# Editing a minibinder against bacterioferritin

The target is bacterioferritin from Bacteroidota.

Target sequence: MKGYEDLINVLNSILADELNAINQYLVHSEMCENWGYAQLYLAIHGQAMDEMHHSDWLMERNNFIERAPKVSKLIPVTTLKSIAEIIAEDIDVNINAVNSYNNTIKLANEIYDQVTDELLAIIAKTDEDYEAWNQIQSSQLKQINKENYMMNQALN

Starting binder: MTEKEKKKEDFEVFLRIMEYIIKNYDPEEAKKSAERALRFFARTSDNDISEAEALLKELLSQR

Predicted complex (target, then binder):
């Protein structure tokens, strides 16, 4: 019972984190589109859509467990920031998400919830791939002058 | 899955996510998130935006 309640509480927290990540990606995607950086826009747009699918899966899992949703706050996302700050913030989301999923998988294993374990592993793999992509962008910003990097991101 | 089926699935997921946010989060931030998400999805859908706007506006009015 306690382990099951702990898992439910953490899954609701993870869902809240996913919804905050979606909101962040929506803002960052819109900023990149407004700046004319089509490639960054398309990549972040895809990340936002994948996070929406992940949240949908988590909501379905939470309903199957029959836990009532908890009212939460969305974290406001600022728009006074650079491309480098966007990439750094998105990396932080990926790292924190992977850590949260790995910790939650431990809880699922303790109560023999294989379905939740497998779901979280799929989601965690996706966030690891996005972290790797964002780390490449961060590295390219440091290695290539900003003008050339941004020119490549503006190409359709 | 076809490109059309993928876009339809994405739209249905989008609507479920926005409905959840509107129902379970503070109204001010939920409204901002819903408006932002409508703009986001409008970039990828021609026909579904007006239906989504009506649904989200109705849900927001119930809060």
């Amino acid at each position: 019972m306690k382990g099951y309640e702990d898992l439910i509480n953490v899954l609701n927290s993870i869902l809240a984190d996913e919804l905050n990540a979606i909101n962040q990606y929506l803002v960052h995607s819109e900023m990149c589109e407004n700046w004319g950086y089509a490639q960054l826009y398309l990549a972040i747009h895809g990340q936002a859509m994948d996070e929406m699918h992940h949240s949908d899966w988590l909501m379905e899992r939470n309903n199957f467990i029959e836990r009532a949703p908890k009212v939460s706050k969305l974290i406001p996302v600022t728009t006074l920031k650079s491309i480098a700050e966007i990439i750094a913030e998105d990396i932080d989301v990926n790292i924190n998400a992977v850590n949260s999923y790995n910790n939650t998988i431990k809880l699922a294993n303790e109560i023999y919830d294989q379905v939740t374990d497998e779901l979280l592993a799929i989601i965690a793999k996706t966030d690891e791939d996005y972290e790797a992509w964002n780390q490449i962008q961060s590295s390219q910003l440091k290695q290539i002058n900003k003008e050339n990097y941004m020119m490549n991101q503006a190409l359709n | 899955m076809t490109e059309k089926e993928k876009k339809k699935e994405d739209f249905e997921v989008f609507l479920r996510i926005m409905e959840y946010i509107i129902k379970n989060y503070d109204p001010e931030e939920a409204k901002k998130s819903a408006e932002r998400a409508l703009r986001f999805f409008a970039r990828t859908s021609d026909n579904d935006i007006s239906e989504a706007e009506a649904l989200l506006k109705e849900l927001l009015s119930q809060r």

All structures and binding effects described here are computed, not measured.

## 1. Y20F + R36Y

Were the binder to take on Y20F + R36Y, the predicted result would be improved binding. In helix 1, F20 sheds a hydroxyl but keeps its greasy contacts with target L15, L19 and M59. In helix 2, Y36 gives up arginine's hydrogen bond to target N23 and lies across target L26, V27 and E30. Both rings plausibly suit these largely nonpolar patches. This mutant becomes the running best.

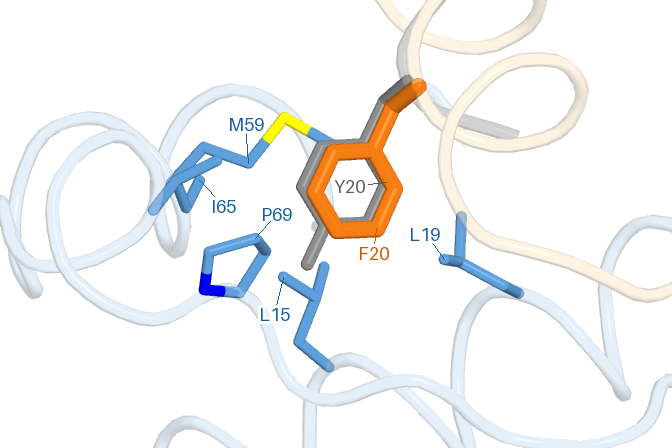
Y20F beside target L15, L19 and M59, with the old side chain gray, the new one orange and target residues blue. Only one of the repeated predictions is pictured each time, with dashes for its possible hydrogen bonds; the discussion ignores those that don't recur across predictions.

## 2. I21T + F40L

Against the target, I21T + F40L makes for a much worse predicted binder. The smaller, polar T21 lets go of target L19. F40 spans target L26, H45, A48 and M52, whereas leucine reaches only L26 and V27. The binder shifts, probably because its hydrophobic anchoring is weakened. Neither edit is kept.

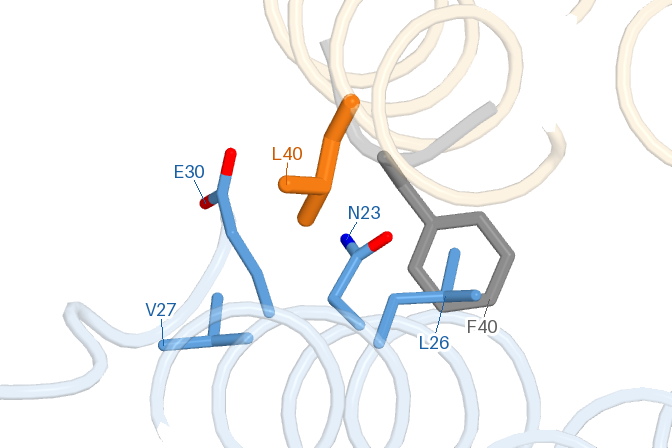
F40L near target N23, L26, V27 and E30.

## 3. E9Q + Y25K + D26F + R43Q

For E9Q + Y25K + D26F + R43Q, predicted affinity worsens sharply. In the binder's loop, lysine loses the Y25 ring's contacts with target L19, S72, K73 and L74. Q9 leaves target H53, and neutral Q43 forfeits the salt bridge to target E33. F26 finds target P69 and V71 as the binder moves, apparently too little compensation.

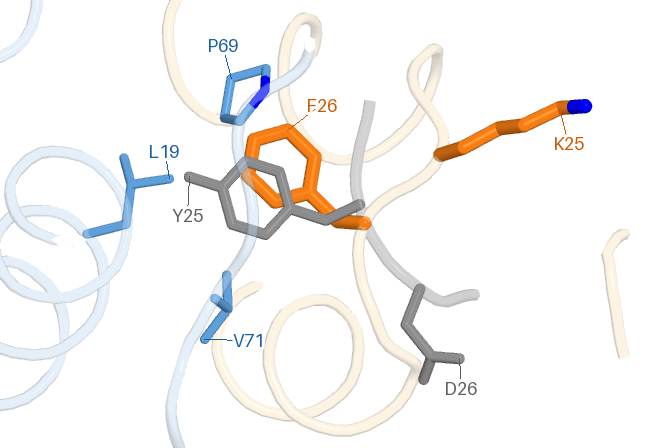
Y25K and D26F near target L19, P69 and V71.

## 4. F20Y + Y36W + A37H + F40M

Computed for F20Y + Y36W + A37H + F40M: much weaker binding. Y20 loses target L19, while the bulkier W36 and H37 both meet target N23, with W36 leaving L26 and E30. Flexible M40 misses target H45, A48 and M52, again emptying the site the phenyl ring fills.

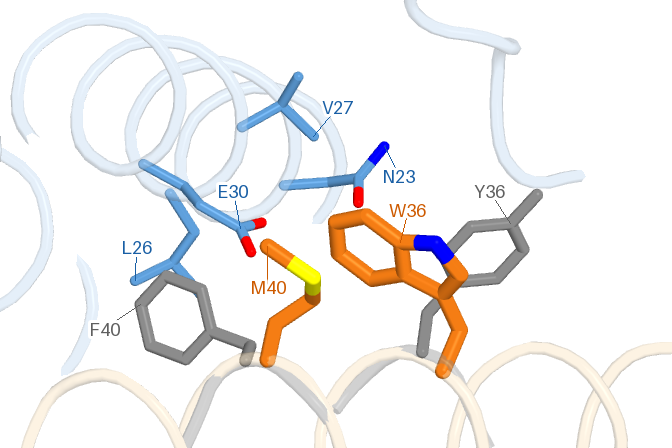
F40M and Y36W beside target N23, L26, V27 and E30.

## 5. I21F + R43W

With I21F + R43W, predicted affinity falls far below the running best. Both rings add contacts, F21 with target L74 and W43 with target Y41. However, tryptophan cannot form arginine's salt bridge to target E33, and binder Y36 slips off target L26. Extra bulk seems a poor trade for that charge pair.

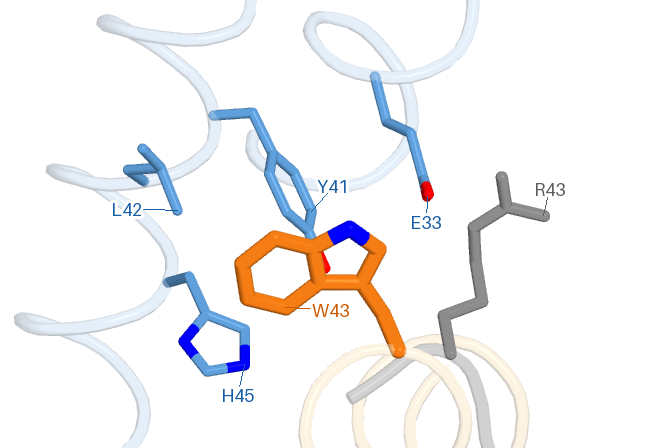
R43W beside target E33, Y41, L42 and H45.

## 6. R39N + F40H

Were the binder to adopt R39N + F40H, a large loss of binding would be expected. Short, neutral N39 abandons the salt bridge to target E30. H40 hydrogen-bonds to target H45 but loses A48 and M52, suggesting that a polar ring serves this site less well than a hydrophobic one.

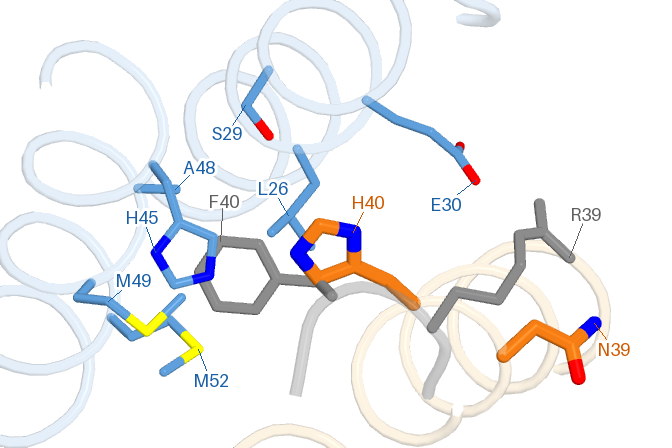
F40H and R39N near target L26, E30, H45, A48 and M52.

## 7. R16K + A34V + A37G + T44S

Against the target, R16K + A34V + A37G + T44S makes for a better predicted binder. Where arginine pairs only with target D56, K16 forms salt bridges to both D56 and E60 and rests against M59. That is the most visible gain, though it is not isolated. V34 has no stable target contact, G37 only grazes target L26, and S44 loses threonine's hydrogen bond to target H45. All four edits enter the running best.

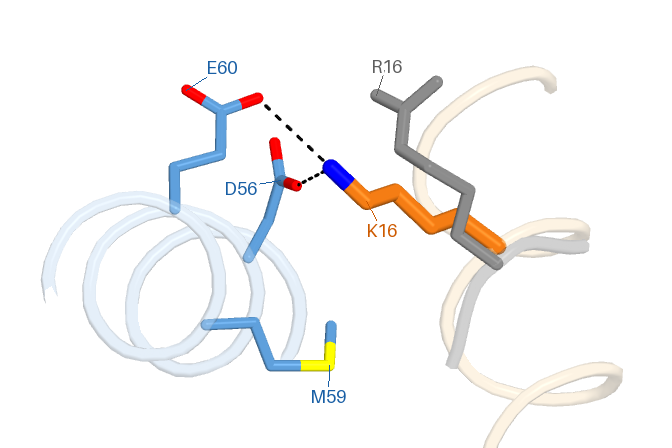
R16K beside target D56, M59 and E60.

## 8. V13L + R39V

For V13L + R39V, predicted affinity worsens. V39 cannot pair with the charge of target E30. The longer L13 keeps target M52, H53 and D56 but loses M49, and binder D10's hydrogen bond to target H53 disappears. Leucine may crowd this part of helix 1.

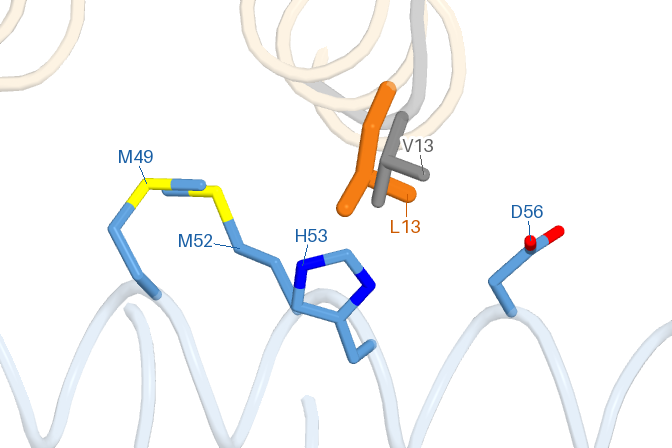
V13L among target M49, M52, H53 and D56.

## 9. V13A + R43K

Computed for V13A + R43K: essentially unaltered binding. A13 touches only target H53, so valine's wider contacts appear dispensable. K43 preserves the salt bridge to target E33, suggesting that either positive side chain will serve. The running best stands.

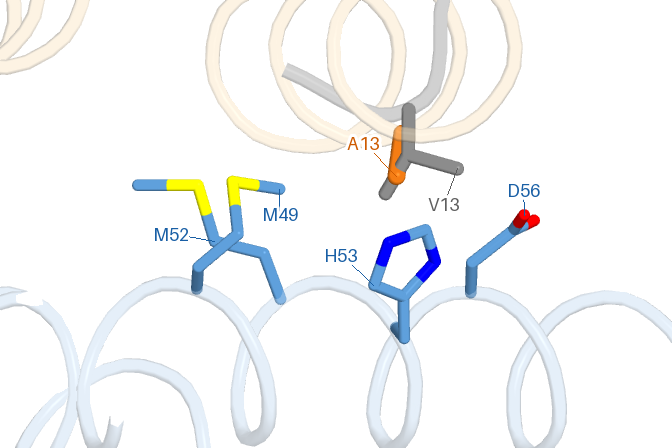
V13A among target M49, M52, H53 and D56.

## 10. D10Y + E29I + F40M + S44W

With D10Y + E29I + F40M + S44W, predicted affinity drops far below the running best. The mutant has no reliably modelled placement, so its contacts cannot explain the result. The edits remove D10, a hydrogen-bond partner of target H53, and the F40 ring, while adding bulk near target H45.

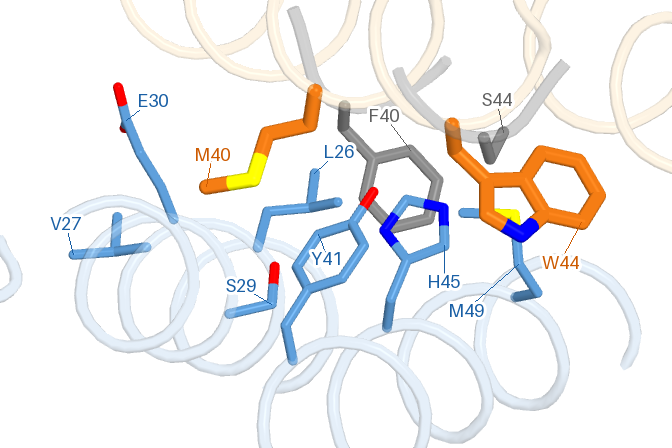
F40M and S44W near target L26, E30, Y41, H45 and M49.

## 11. E12K + V13A + F20Y + E29A

Were the binder to take on E12K + V13A + F20Y + E29A, predicted binding would stay about the same. Position 12 makes no lasting target contact, and A29 still touches target L74. Y20 retains target L15, L19 and M59, exchanging P69 for I65. Tyrosine thus seems tolerable here, which cautions against crediting Y20F alone for mutant 1. These edits are not carried forward.

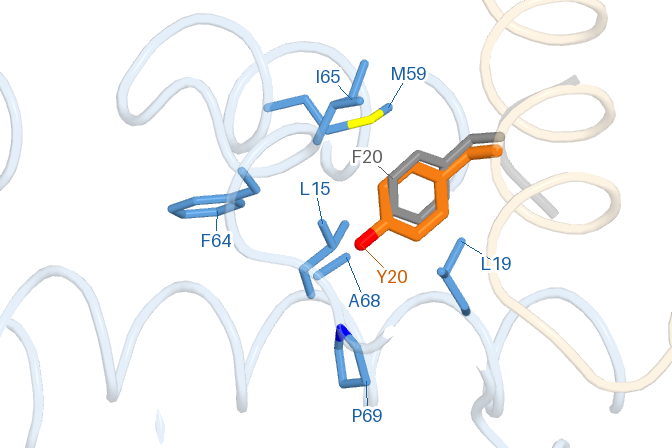
F20Y beside target L15, L19, M59, I65 and P69.

## 12. K6R + V13L + E29K + S33Q

Against the target, K6R + V13L + E29K + S33Q makes for a far worse predicted binder. R6 makes no stable contact, and K29 stays on target L74. Q33 trades serine's hydrogen bond to target N23 for one to the backbone of target L19. As in mutant 8, L13 comes with the loss of binder D10's hydrogen bond to target H53, strengthening the suspicion of crowding.

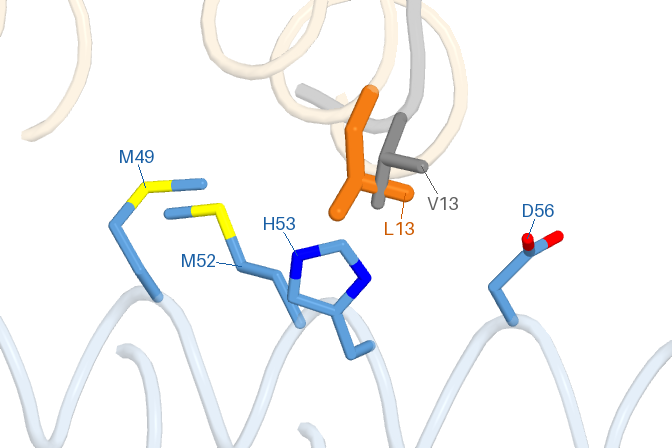
V13L beside target M49, M52, H53 and D56.

## 13. K6Q + V13A

For K6Q + V13A, predicted affinity is roughly maintained. Position 6 only brushes target H53 with either side chain. A13 again contacts just H53 and, unlike leucine, leaves binder D10's hydrogen bond intact. The running best is unchanged.

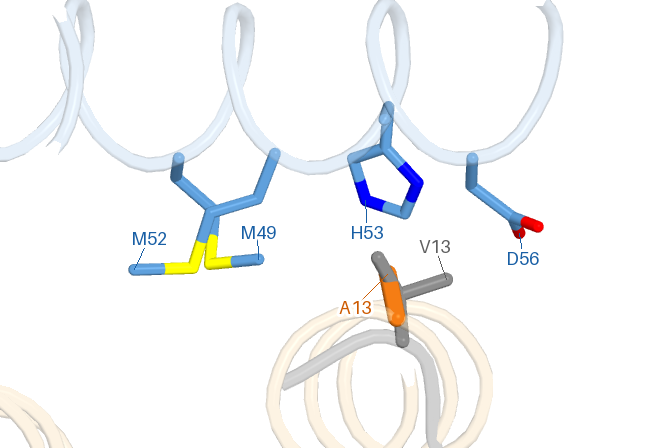
V13A beside target M49, M52, H53 and D56.

## 14. K6F + F20L + Y36A + F40M

Computed for K6F + F20L + Y36A + F40M: weaker binding. F6 gains target H45 and M49, but the interface loses its other rings at these positions. L20 gives up target L15 and P69, A36 gives up V27, and M40 gives up A48, M49 and M52. The smaller or more flexible replacements probably cover too little surface.

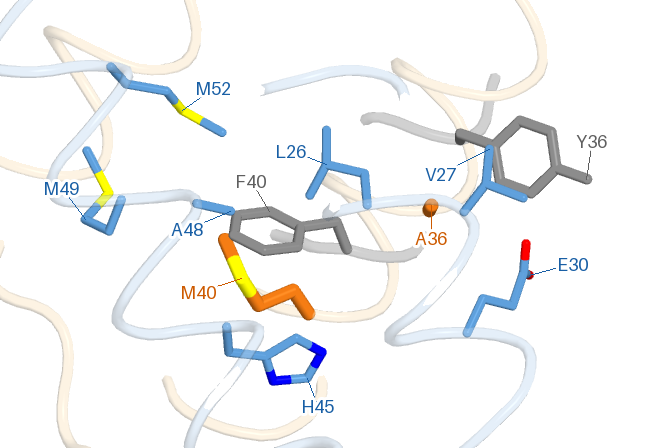
F40M and Y36A near target L26, V27, E30, H45, A48 and M52.

## 15. V13A + I17V + P27L + R43K

With V13A + I17V + P27L + R43K, predicted affinity improves over the running best. A13 touches target M52 and H53, and K43 keeps its salt bridge to target E33. Those edits together are neutral in mutant 9, which points to I17V, P27L or the combination.

V17 retains target M52 and swaps S55 for the hydrophobic I22. L27 has no stable target contact, but replacing proline frees a backbone amide and may let the adjoining loop settle. Binder D26 now forms a backbone hydrogen bond with target S72 and rests against K73. This mutant becomes the running best.

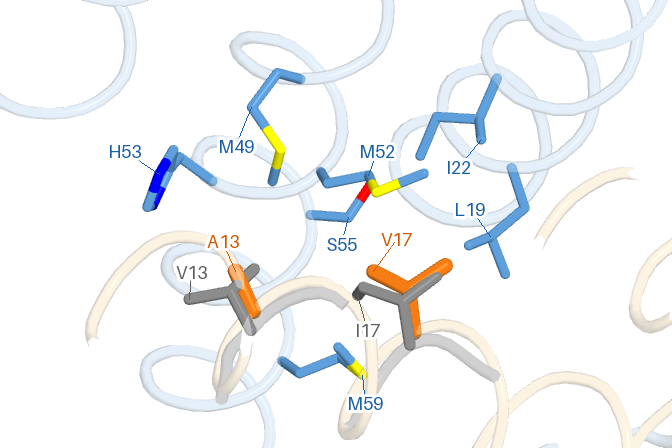
I17V and V13A near target I22, M52, H53 and S55.

## 16. E29L + Y36L + R39Y + K43N

Were the binder to adopt E29L + Y36L + R39Y + K43N, a large loss of binding would be predicted. L29 keeps target L74 and P76, but L36 loses target E30. Neutral Y39 and N43 remove the salt bridges to target E30 and E33, a likely cause. The binder loop's backbone hydrogen bonds to target S72 also vanish.

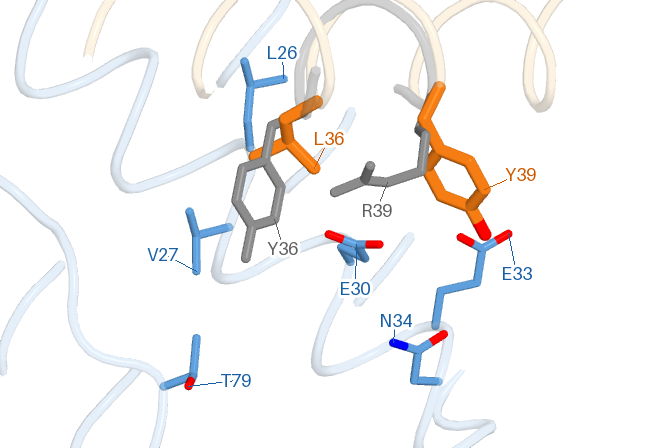
Y36L and R39Y near target L26, V27, E30 and E33.

## 17. A13D + D26V + E29L + R39L

Against the target, A13D + D26V + E29L + R39L makes for a far worse predicted binder. No trustworthy bound arrangement emerges, so any explanation is tentative. D13 would put a negative charge near target M52 and D56, V26 cannot replace aspartate's hydrogen bond to the backbone of target L74, and L39 cannot pair with target E30.

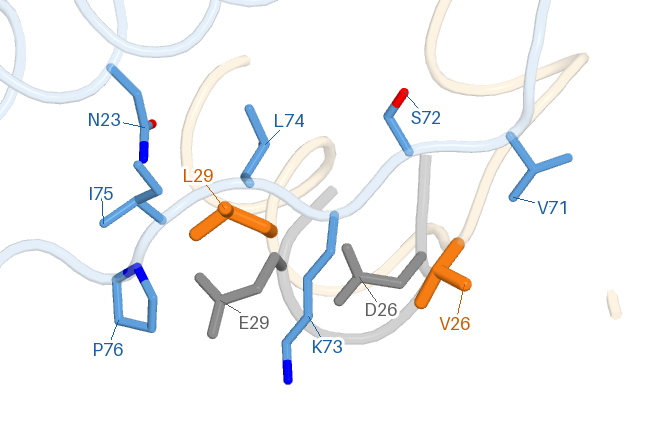
D26V and E29L, overlaid on the earlier design's pose, near target S72, K73, L74 and P76.

## What this target wants

The best design is mutant 15, which combines its own edits with those of mutants 1 and 7 and is predicted to bind far better than the start.

Final binder: MTEKEKKKEDFEAFLKVMEFIIKNYDLEEAKKSVEYGLRFFAKSSDNDISEAEALLKELLSQR

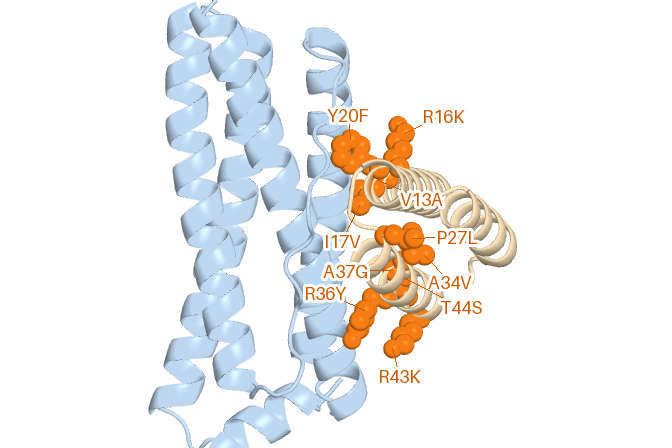
The final complex, with the target pale blue, the binder pale orange and side chains that differ from the start as orange spheres.

The predictions favor aromatic rings on the target's hydrophobic patches: binder F40 between target L26, A48 and M52, Y36 across L26 and V27, phenylalanine or tyrosine at 20 against L15, L19 and M59, and Y25 against L19 and L74. Every mutant that replaces F40 fares worse, although none changes it alone.

Around these rings, they favor positive charges facing the target's acids: binder K16 for D56 and E60, R39 for E30, and lysine or arginine at 43 for E33. Helix 1 suits compact nonpolar residues, with alanine or valine at 13, valine at 17 and isoleucine at 21. The favored design also keeps hydrogen bonds from binder D10 to target H53, from S33 to N23, and from its loop to the backbone of target S72 and L74.

The changes to avoid, by these predictions, are removing the rings, neutralizing positions 39 or 43, and placing leucine or aspartate at 13. Added contacts elsewhere do not appear to repay those losses.